# Antibody mutations against a lipoyl-binding domain

The binder covers a mostly acidic surface of β-strands and adjoining loops, broken by a lysine, an arginine and small hydrophobic patches of valine and proline. This surface belongs to a lipoyl-binding domain-containing protein from Actinomycetota, and the binder is an antibody Fv. All structures and binding effects here are model predictions, and experiments might show something different.

Target sequence: MPIKVTLPQWGMGMSEGTIVEWLVSVGDEVAAGDGLVEIETAKASDTVTAPAAGTVRELIGEVDDDVPVGEVLVVIDEQE

Starting Fv: VH: EVQLQQSGAELVKPGASVKLSCTASGFDLTHYYTHWVKQRPEQGLEWIGRINPSSGKTKYDPKFQGKATITADTSSNTAYLQLSSLTSEDTAVYYCARESHMDYWGQGTTLTVSS VL: DIVLTQSQKFMSTSVGDRVSVTCKASQNVGLALAWYQQKPGQSPKALIYSADLRESGVPDRFTGSGSGTDFTLTISNVQSEDLAEYFCQQSLTTPFTFGGGTKLEIK

Structure prediction before any mutation:
């Protein structure tokens, strides 16, 4: 079952973040809570994590890309 | 319902500029990239570029740098494509699309550049 | 730029048939490959993203497959409303690029 992992809003007034580093590769197995991508915002850096266990299918965006809150970053094929 | 409503057809002369619009309804434009795509029969579909409307930051195919300017107005939930120094090569249908997978497309705007 | 080649520019088929539209990428795009349908006089409609994931509301007779450089859109049980041009598109890196299209004719 595919999951689209989006850039969450970590704080009031956050509208975007910048991709700093991909922590996984296409084909990797992840557990819930595993780090996927490091994001820099105006206030801090934080990590977008896997919401469920599964296989990484697609990493969307390149390092230094400016990403709107709500935009898709990762597609995971959820493990049942 | 998610929709992208584009401005009407344009007939313009060579050397002019035109500004095409793409208004979002059913979603907040600031939560997605907005892409612009050009379609001609012989050339197929060509990605022009995209904007992050929340920041105004853009990315272009180098072939369209200097030709195309993409902007957005978050208060009106609208993205724009401006094309400058128009020639017959700019005659095309122009689409806007949202999101990294381009899941929804506008209806297209026909631009005709003719003397 | 990543070049996408759809070697079949035109295809002809009949209602009820199975047809496959191919797309070859000039370099490895992993699963970052989408398929679009464009019916005559209409804008493109998203069918498939991430090589084989169906967009909401797309009939299950549309199936994407492949990875890396070789991709296929298969239409099983072809219907008369499937008369369209089909485009692949890579979303791995900018500039995003499209295949040249395959026009499917229903006889």
């Amino acid at each position: 079952m595919p999951i689209k992992v989006t850039l969450p809003q970590w704080g009031m007034g956050m509208s975007e973040g910048t991709i700093v580093e991909w922590l996984v590769s296409v084909g990797d197995e992840v557990a819930a809570g595993d780090g996927l991508v490091e994001i820099e915002t105006a206030k801090a850096s934080d990590t977008v994590t896997a919401p469920a266990a599964g296989t990484v299918r697609e990493l969307i965006g390149e390092v230094d890309d400016d990403v709107p809150v709500g935009e898709v970053l990762v597609v995971i094929d959820e493990q049942e | 319902e998610v929709q992208l409503q584009q401005s009407g057809a344009e007939l313009v002369k060579p050397g002019a500029s035109v500004k095409l619009s793409c208004t979002a309804s059913g979603f907040d434009l600031t939560h997605y990239y907005t892409h612009w795509v050009k379609q001609r029969p012989e050339q197929g579909l060509e990605w022009i570029g995209r904007i992050n409307p929340s920041s105004g930051k853009t990315k272009y195919d180098p072939k369209f740098q200097g030709k195309a300017t993409i902007t957005a107005d978050t208060s009106s939930n609208t993205a724009y494509l401006q094309l400058s120094s128009l020639t017959s090569e700019d005659t095309a249908v122009y689409y806007c699309a949202r999101e990294s997978h381009m899941d929804y497309w506008g209806q297209g705007t026909t631009l005709t550049v003719s003397s | 730029d990543i070049v996408l080649t759809q070697s079949q520019k035109f295809m002809s088929t009949s209602v009820g048939d199975r047809v496959s539209v191919t797309c070859k990428a000039s370099q490895n795009v992993g699963l970052a490959l989408a398929w679009y349908q464009q019916k005559p006089g209409q804008s493109p409609k998203a069918l498939i993203y991430s090589a084989d994931l169906r967009e909401s509301g797309v009939p299950d007779r549309f199936t994407g497959s492949g990875s890396g450089t070789d991709f296929t859109l298969t239409i099983s049980n072809v219907q008369s409303e499937d008369l369209a041009e089909y485009f692949c598109q890579q979303s791995l890196t900018t500039p995003f690029t499209f295949g040249g299209g395959t026009k499917l004719e229903i006889k």

Numbering runs sequentially along each chain rather than by an antibody scheme. Binder residues are marked heavy-chain or light-chain.

At the start, the heavy-chain loops lie mainly over target D65 through V72, while the light-chain loops gather around target R57 and E58. Each candidate is made from the baseline, the best design so far, and compared with it.

## The heavy-chain loops over target P68 and the light-chain rim

Candidate 1 combines heavy-chain Y33R and N52S. The tyrosine rests against target D66, P68 and E71, with hydrogen bonds to the D66 backbone and, through its own backbone, to E71. The asparagine hydrogen-bonds to target D66 and touches P68.

The predicted effect is strongly negative, and the model cannot place the antibody reliably. Losing an aromatic ring against proline is a plausible cause, though the two mutations are not separated here.

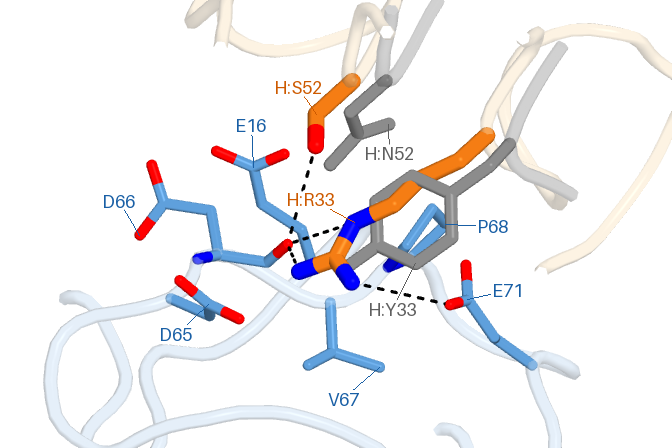
Heavy-chain Y33R and N52S near target D66, P68 and E71, with old side chains in gray, new ones in orange and target residues in blue. Here and below, any dashes link polar atoms that lie close in one sampled model; a bond that most other predictions lack is treated as absent in the text.

Candidate 2 carries light-chain G30E, at a CDR-L1 glycine with no consistent target contact. Computed binding goes up, and the mutation enters the baseline.

The glutamate lies against target V26, while light-chain S91 loses its hydrogen bond to target E58. No new salt bridge appears, so the gain may come from the glutamate's methylene groups covering a hydrophobic spot at the rim.

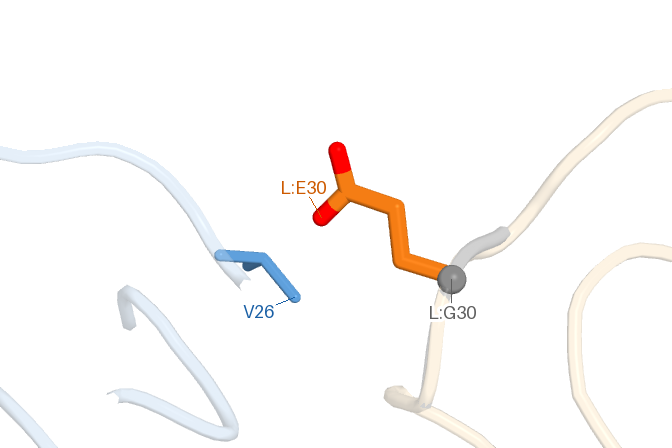
Light-chain G30E beside target V26.

## The charged contacts of CDR-H2 and CDR-H3

Candidate 3 pairs heavy-chain K59Y with E99F. The lysine forms salt bridges with target E62 and D65. The glutamate forms one with target K4 but also sits near the negative charge of target E71.

This candidate is much less likely to bind, by the model. The phenylalanine settles against target E71 and V72, but the tyrosine finds no lasting partner. Heavy-chain Y33 also loses its packing against target D66. Removing a positive charge from between two carboxylates is probably costly.

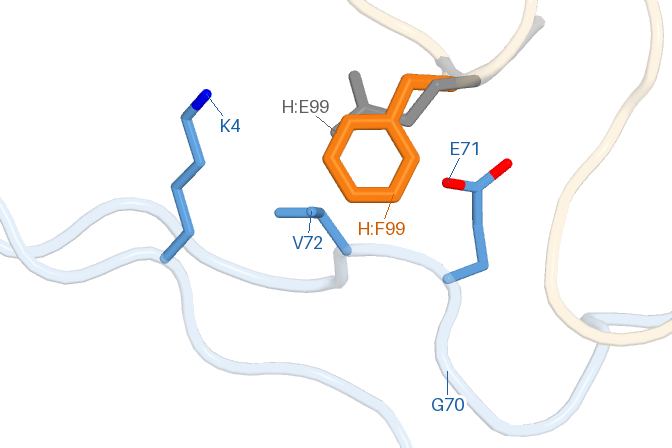
Heavy-chain E99F among target K4, G70, E71 and V72.

Candidate 4 makes heavy-chain E99Y alone, replacing the same glutamate between target K4 and E71. Predicted binding is essentially unchanged, so the baseline stays.

The ring contacts target E71 and V72, and the backbone hydrogen bond between heavy-chain H31 and target E71 disappears. New packing and relief from repulsion may offset the lost bonds. Since an aromatic residue is tolerated here, heavy-chain K59Y becomes the likelier source of the drop in candidate 3.

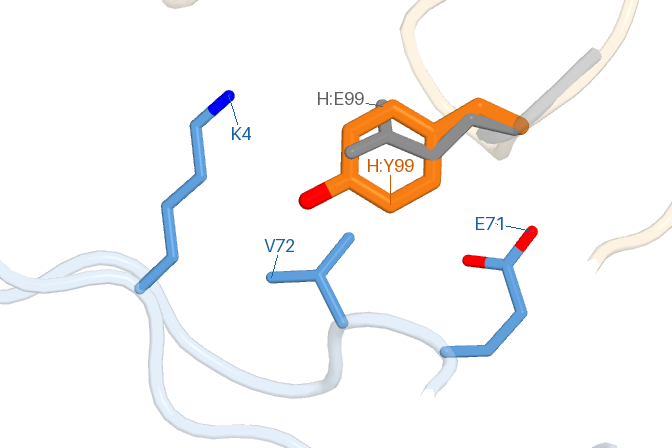
Heavy-chain E99Y with target K4, E71 and V72.

## CDR-H1, CDR-L1 and CDR-L3

In candidate 5, heavy-chain Y33K accompanies light-chain T94N. The tyrosine covers target D66, P68 and E71, whereas the threonine only grazes target E62.

Computed binding goes down sharply, and no dependable bound arrangement emerges. The tyrosine has far more contact to lose, which makes it the main suspect. Even among acidic neighbors, a flexible cation seems a poor substitute for the ring.

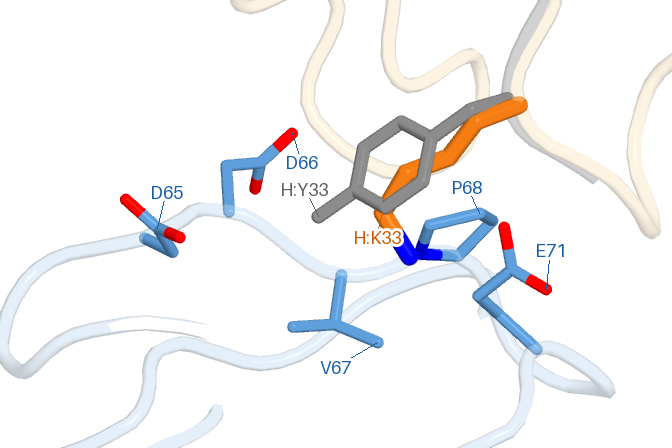
Heavy-chain Y33K, laid onto the baseline pose, near target D66, P68 and E71.

Candidate 6 introduces light-chain L31F, where the leucine leans on target R57. The mutation is predicted to be neutral and is not kept.

The phenylalanine reaches both target V26 and R57, but light-chain L53 loses its contact with R57. Although some heavy-chain packing also appears, the larger side chain seems mostly to redistribute contact.

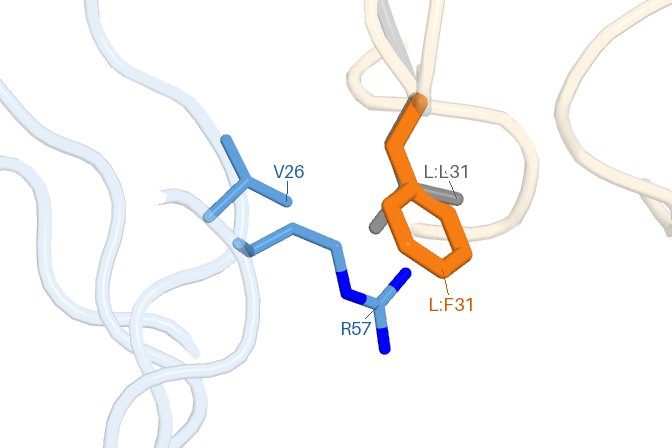
Light-chain L31F next to target V26 and R57.

Candidate 7 is light-chain S91H, at a serine that now only brushes target E58. Computed binding stays about level, and the baseline is retained.

The histidine hydrogen-bonds to target E58 and lies against it. Light-chain S50 gains contacts with target R57 and E58, while light-chain A32 loses its contact with E58. That carboxylate already has hydrogen bonds from heavy-chain H101 and light-chain S50, so another donor may add little.

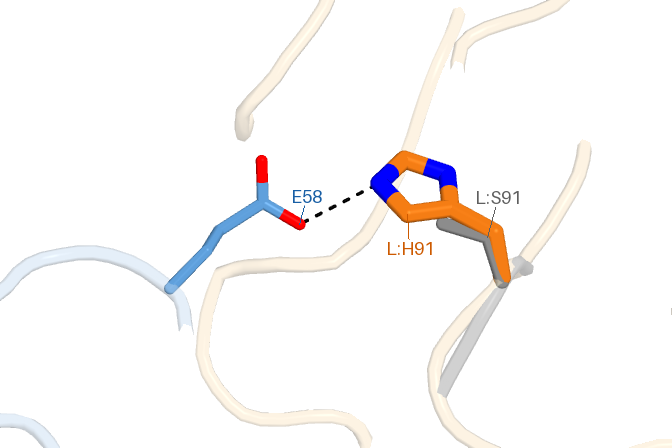
Light-chain S91H beside target E58.

Candidate 8 combines heavy-chain Y33S and N52S, replacing the two residues that jointly hold target D66 and P68. Predicted binding is greatly reduced, and the model settles on no clear complex.

Serine can form hydrogen bonds but cannot supply a ring's broad surface. Arginine, lysine and serine at heavy-chain position 33 all accompany large losses, which points to the tyrosine, although each comes with a second mutation.

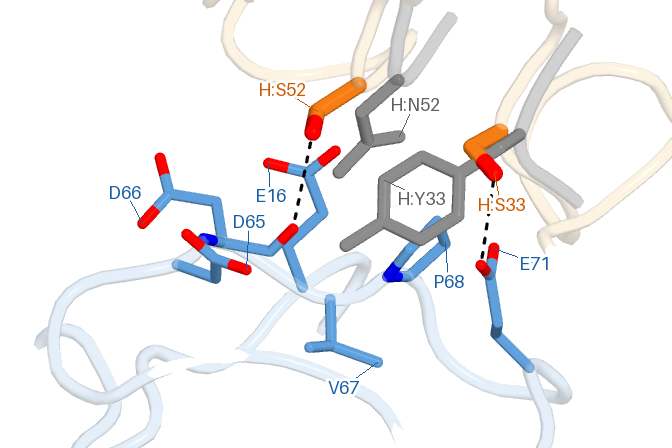
Heavy-chain Y33S and N52S near target D66, P68 and E71.

## CDR-L2 at target R57 and the base of CDR-H3

Candidate 9 carries light-chain D52G, replacing an aspartate that forms a salt bridge with target R57. The predicted effect is positive, and the mutation joins light-chain G30E in the baseline.

The glycine hardly reaches target R57, but light-chain S50 now packs against that arginine. An exposed salt bridge can be worth little once the cost of shedding water is paid. Glycine may let the loop fit more closely, and removing a negative charge may also suit this acidic target.

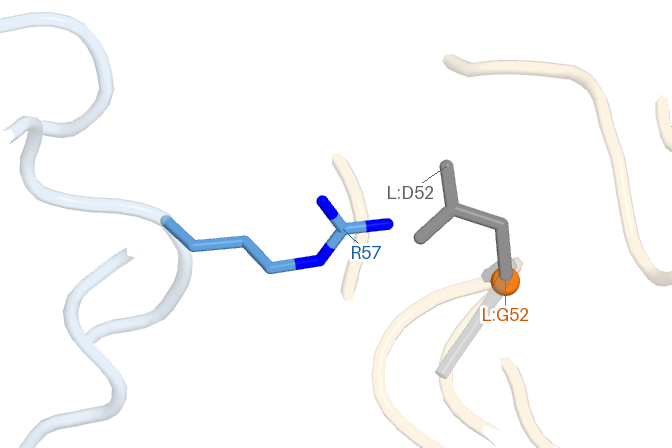
Light-chain D52G beside target R57.

Candidate 10 makes heavy-chain M102F, at a CDR-H3 methionine with no persistent target contact. By the model, it is about as likely to bind as the baseline, and it is not carried forward. The phenylalanine does not engage the target either, which fits the lack of effect.

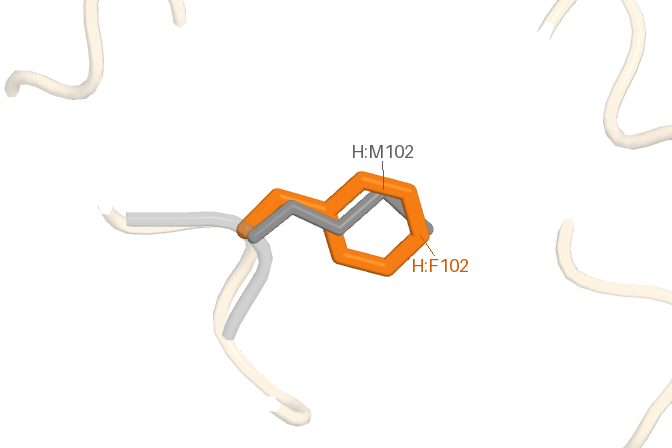
Heavy-chain M102F, with no target residue close enough to be drawn.

Candidate 11 joins light-chain S50K and E55D. The serine touches target R57, hydrogen-bonds to it through its own backbone, and also bonds to target E58. The glutamate makes only marginal contact with target K4.

The pair is predicted to be strongly deleterious, leaving the antibody without a well-defined position on the target. Lysine may be too long for the space the serine occupies, though a contribution from light-chain E55D cannot be excluded.

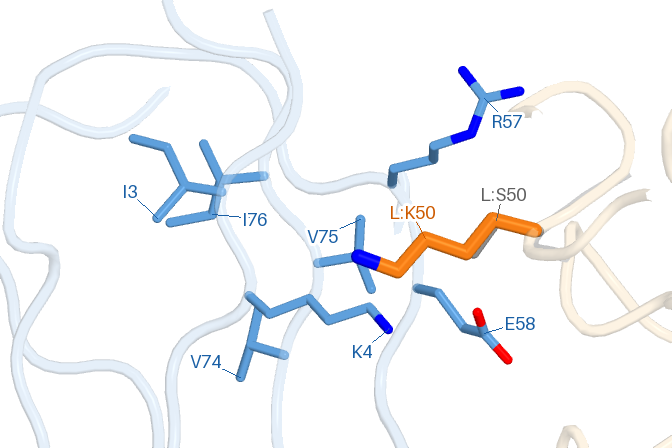
Light-chain S50K, laid onto the baseline pose, with target residues including K4, R57, E58 and V75.

## Around target E71 and D66

Candidate 12 combines heavy-chain H31S with the reversion light-chain G52D. The histidine shares a backbone-to-backbone hydrogen bond with target E71, and the glycine skims target R57.

Computed binding goes down. The serine preserves the backbone bond, and the aspartate restores its salt bridge, while light-chain S50 loses its packing against target R57. This mirrors candidate 9, so the reversion probably explains at least part of the loss.

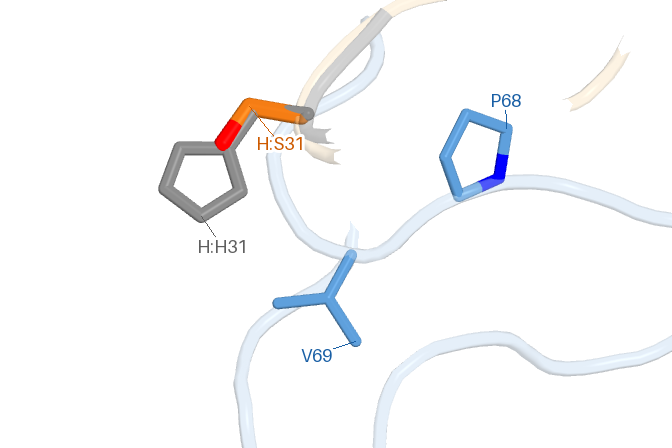
Heavy-chain H31S near target P68 and V69.

Candidate 13 brings together heavy-chain L29F and E99A. The leucine has no regular target contact, and the glutamate still pairs with target K4 while lying close to E71. Predicted binding is improved, and both mutations pass into the baseline.

The phenylalanine stays off the target, and the alanine just reaches target E71. Heavy-chain H31 gains packing against target V69 and G70, as does heavy-chain S55 against E16, while some light-chain packing against target V75 and R57 is lost. Alanine may relieve charge repulsion without adding bulk, and phenylalanine may reshape CDR-H1 from within. Neither can be credited alone.

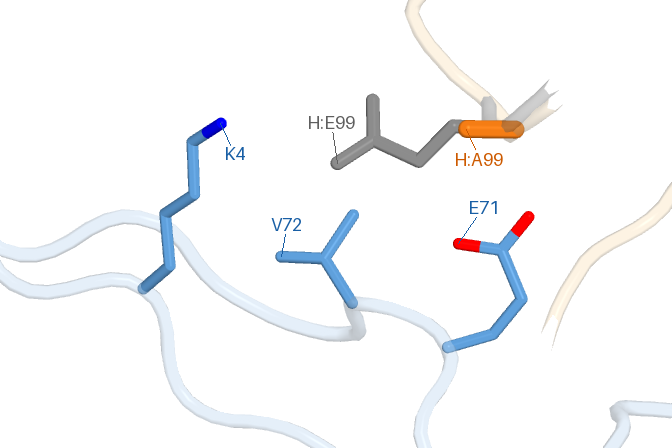
Heavy-chain E99A with target K4, E71 and V72.

Candidate 14 is heavy-chain N52I, at the asparagine that hydrogen-bonds to target D66 and touches P68. The predicted effect is negligible, so the asparagine stays.

Isoleucine lies across target D66, V67 and P68. Nearby, heavy-chain S55 and K57 gain polar contacts with target E16, while heavy-chain S54 loses its bond to target S15 and heavy-chain Y33 its packing against D66. These exchanges appear to balance. The asparagine's hydrogen bond thus seems replaceable, which further implicates the tyrosine in candidates 1 and 8.

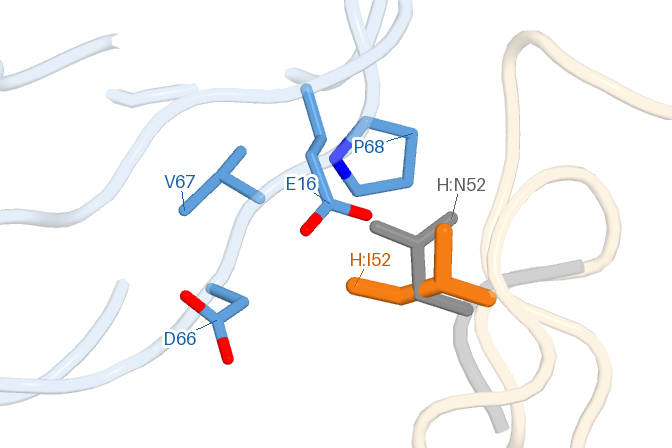
Heavy-chain N52I among target E16, D66, V67 and P68.

## The contacts at target D65, R57 and K4

Candidate 15 pairs heavy-chain R50K with light-chain S50H. The arginine forms a salt bridge with target D65, and the serine hydrogen-bonds to target R57 and E58.

The model rates this candidate far less likely to bind and yields no trustworthy complex. Lysine keeps the charge but lacks arginine's reach and flat hydrogen-bonding group. Histidine may crowd the serine's site, as suspected for lysine in candidate 11. Either mutation or both could be responsible.

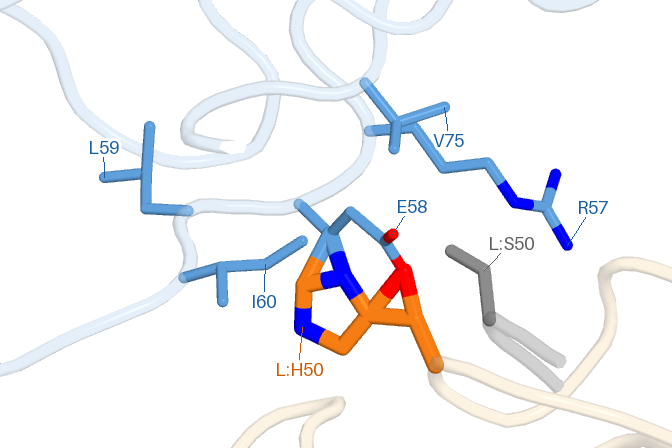
Light-chain S50H near target R57, E58, I60 and V75.

Candidate 16 combines heavy-chain A99R and light-chain G52Y, at small residues in faint contact with target E71 and R57, respectively. Computed binding goes down steeply, and the baseline stands.

The arginine places a positive charge near target K4. The tyrosine touches and hydrogen-bonds to target R57, but light-chain S50 loses its backbone bond there, and heavy-chain Y33 loses packing against target D66. Repulsion and displaced contacts plausibly outweigh the gains, which include a salt bridge from light-chain E55 to target K4.

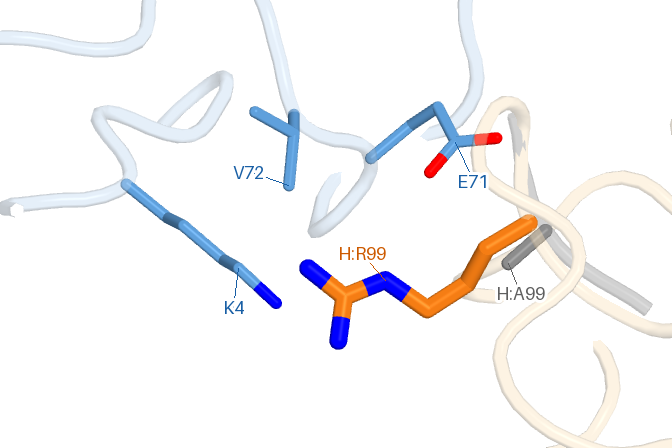
Heavy-chain A99R with target K4, E71 and V72.

## The whole interface

The best design is candidate 13, carrying heavy-chain L29F and E99A and light-chain G30E and D52G. Its predicted binding is greatly improved over the start, and its interface is modelled with confidence.

Final Fv: VH: EVQLQQSGAELVKPGASVKLSCTASGFDFTHYYTHWVKQRPEQGLEWIGRINPSSGKTKYDPKFQGKATITADTSSNTAYLQLSSLTSEDTAVYYCARASHMDYWGQGTTLTVSS VL: DIVLTQSQKFMSTSVGDRVSVTCKASQNVELALAWYQQKPGQSPKALIYSAGLRESGVPDRFTGSGSGTDFTLTISNVQSEDLAEYFCQQSLTTPFTFGGGTKLEIK

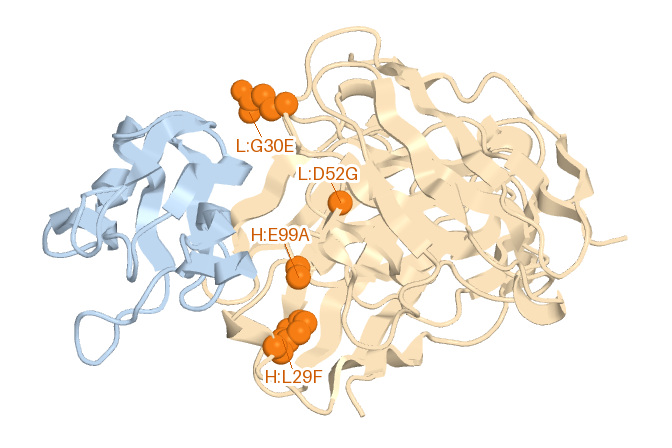
The final complex, with the target in pale blue, the binder in pale orange and side chains that differ from the start as orange spheres.

The predictions favor an interface built around a tyrosine at heavy-chain position 33, spread over target D66, P68 and E71. Beside it, they favor the positive charges of heavy-chain R50 facing target D65 and heavy-chain K59 facing both E62 and D65. At target R57 and E58, they favor a small hydrogen-bonding residue, light-chain S50. These preferences are inferred from paired mutations, whereas single mutations directly support glycine over aspartate at light-chain position 52 and glutamate over glycine at light-chain position 30, against target V26.

Heavy-chain position 99 lies between the opposite charges of target K4 and E71, so either charge meets repulsion. An uncharged residue appears to suit it, with alanine faring best in the company of heavy-chain F29.

The changes to avoid, by the model, are removing the central tyrosine, altering the basic pair, enlarging light-chain S50 and placing a cation beside target K4. Extra contact at light-chain positions 31 and 91 brings no clear predicted gain, and salt bridges to target K4 and R57 appear dispensable.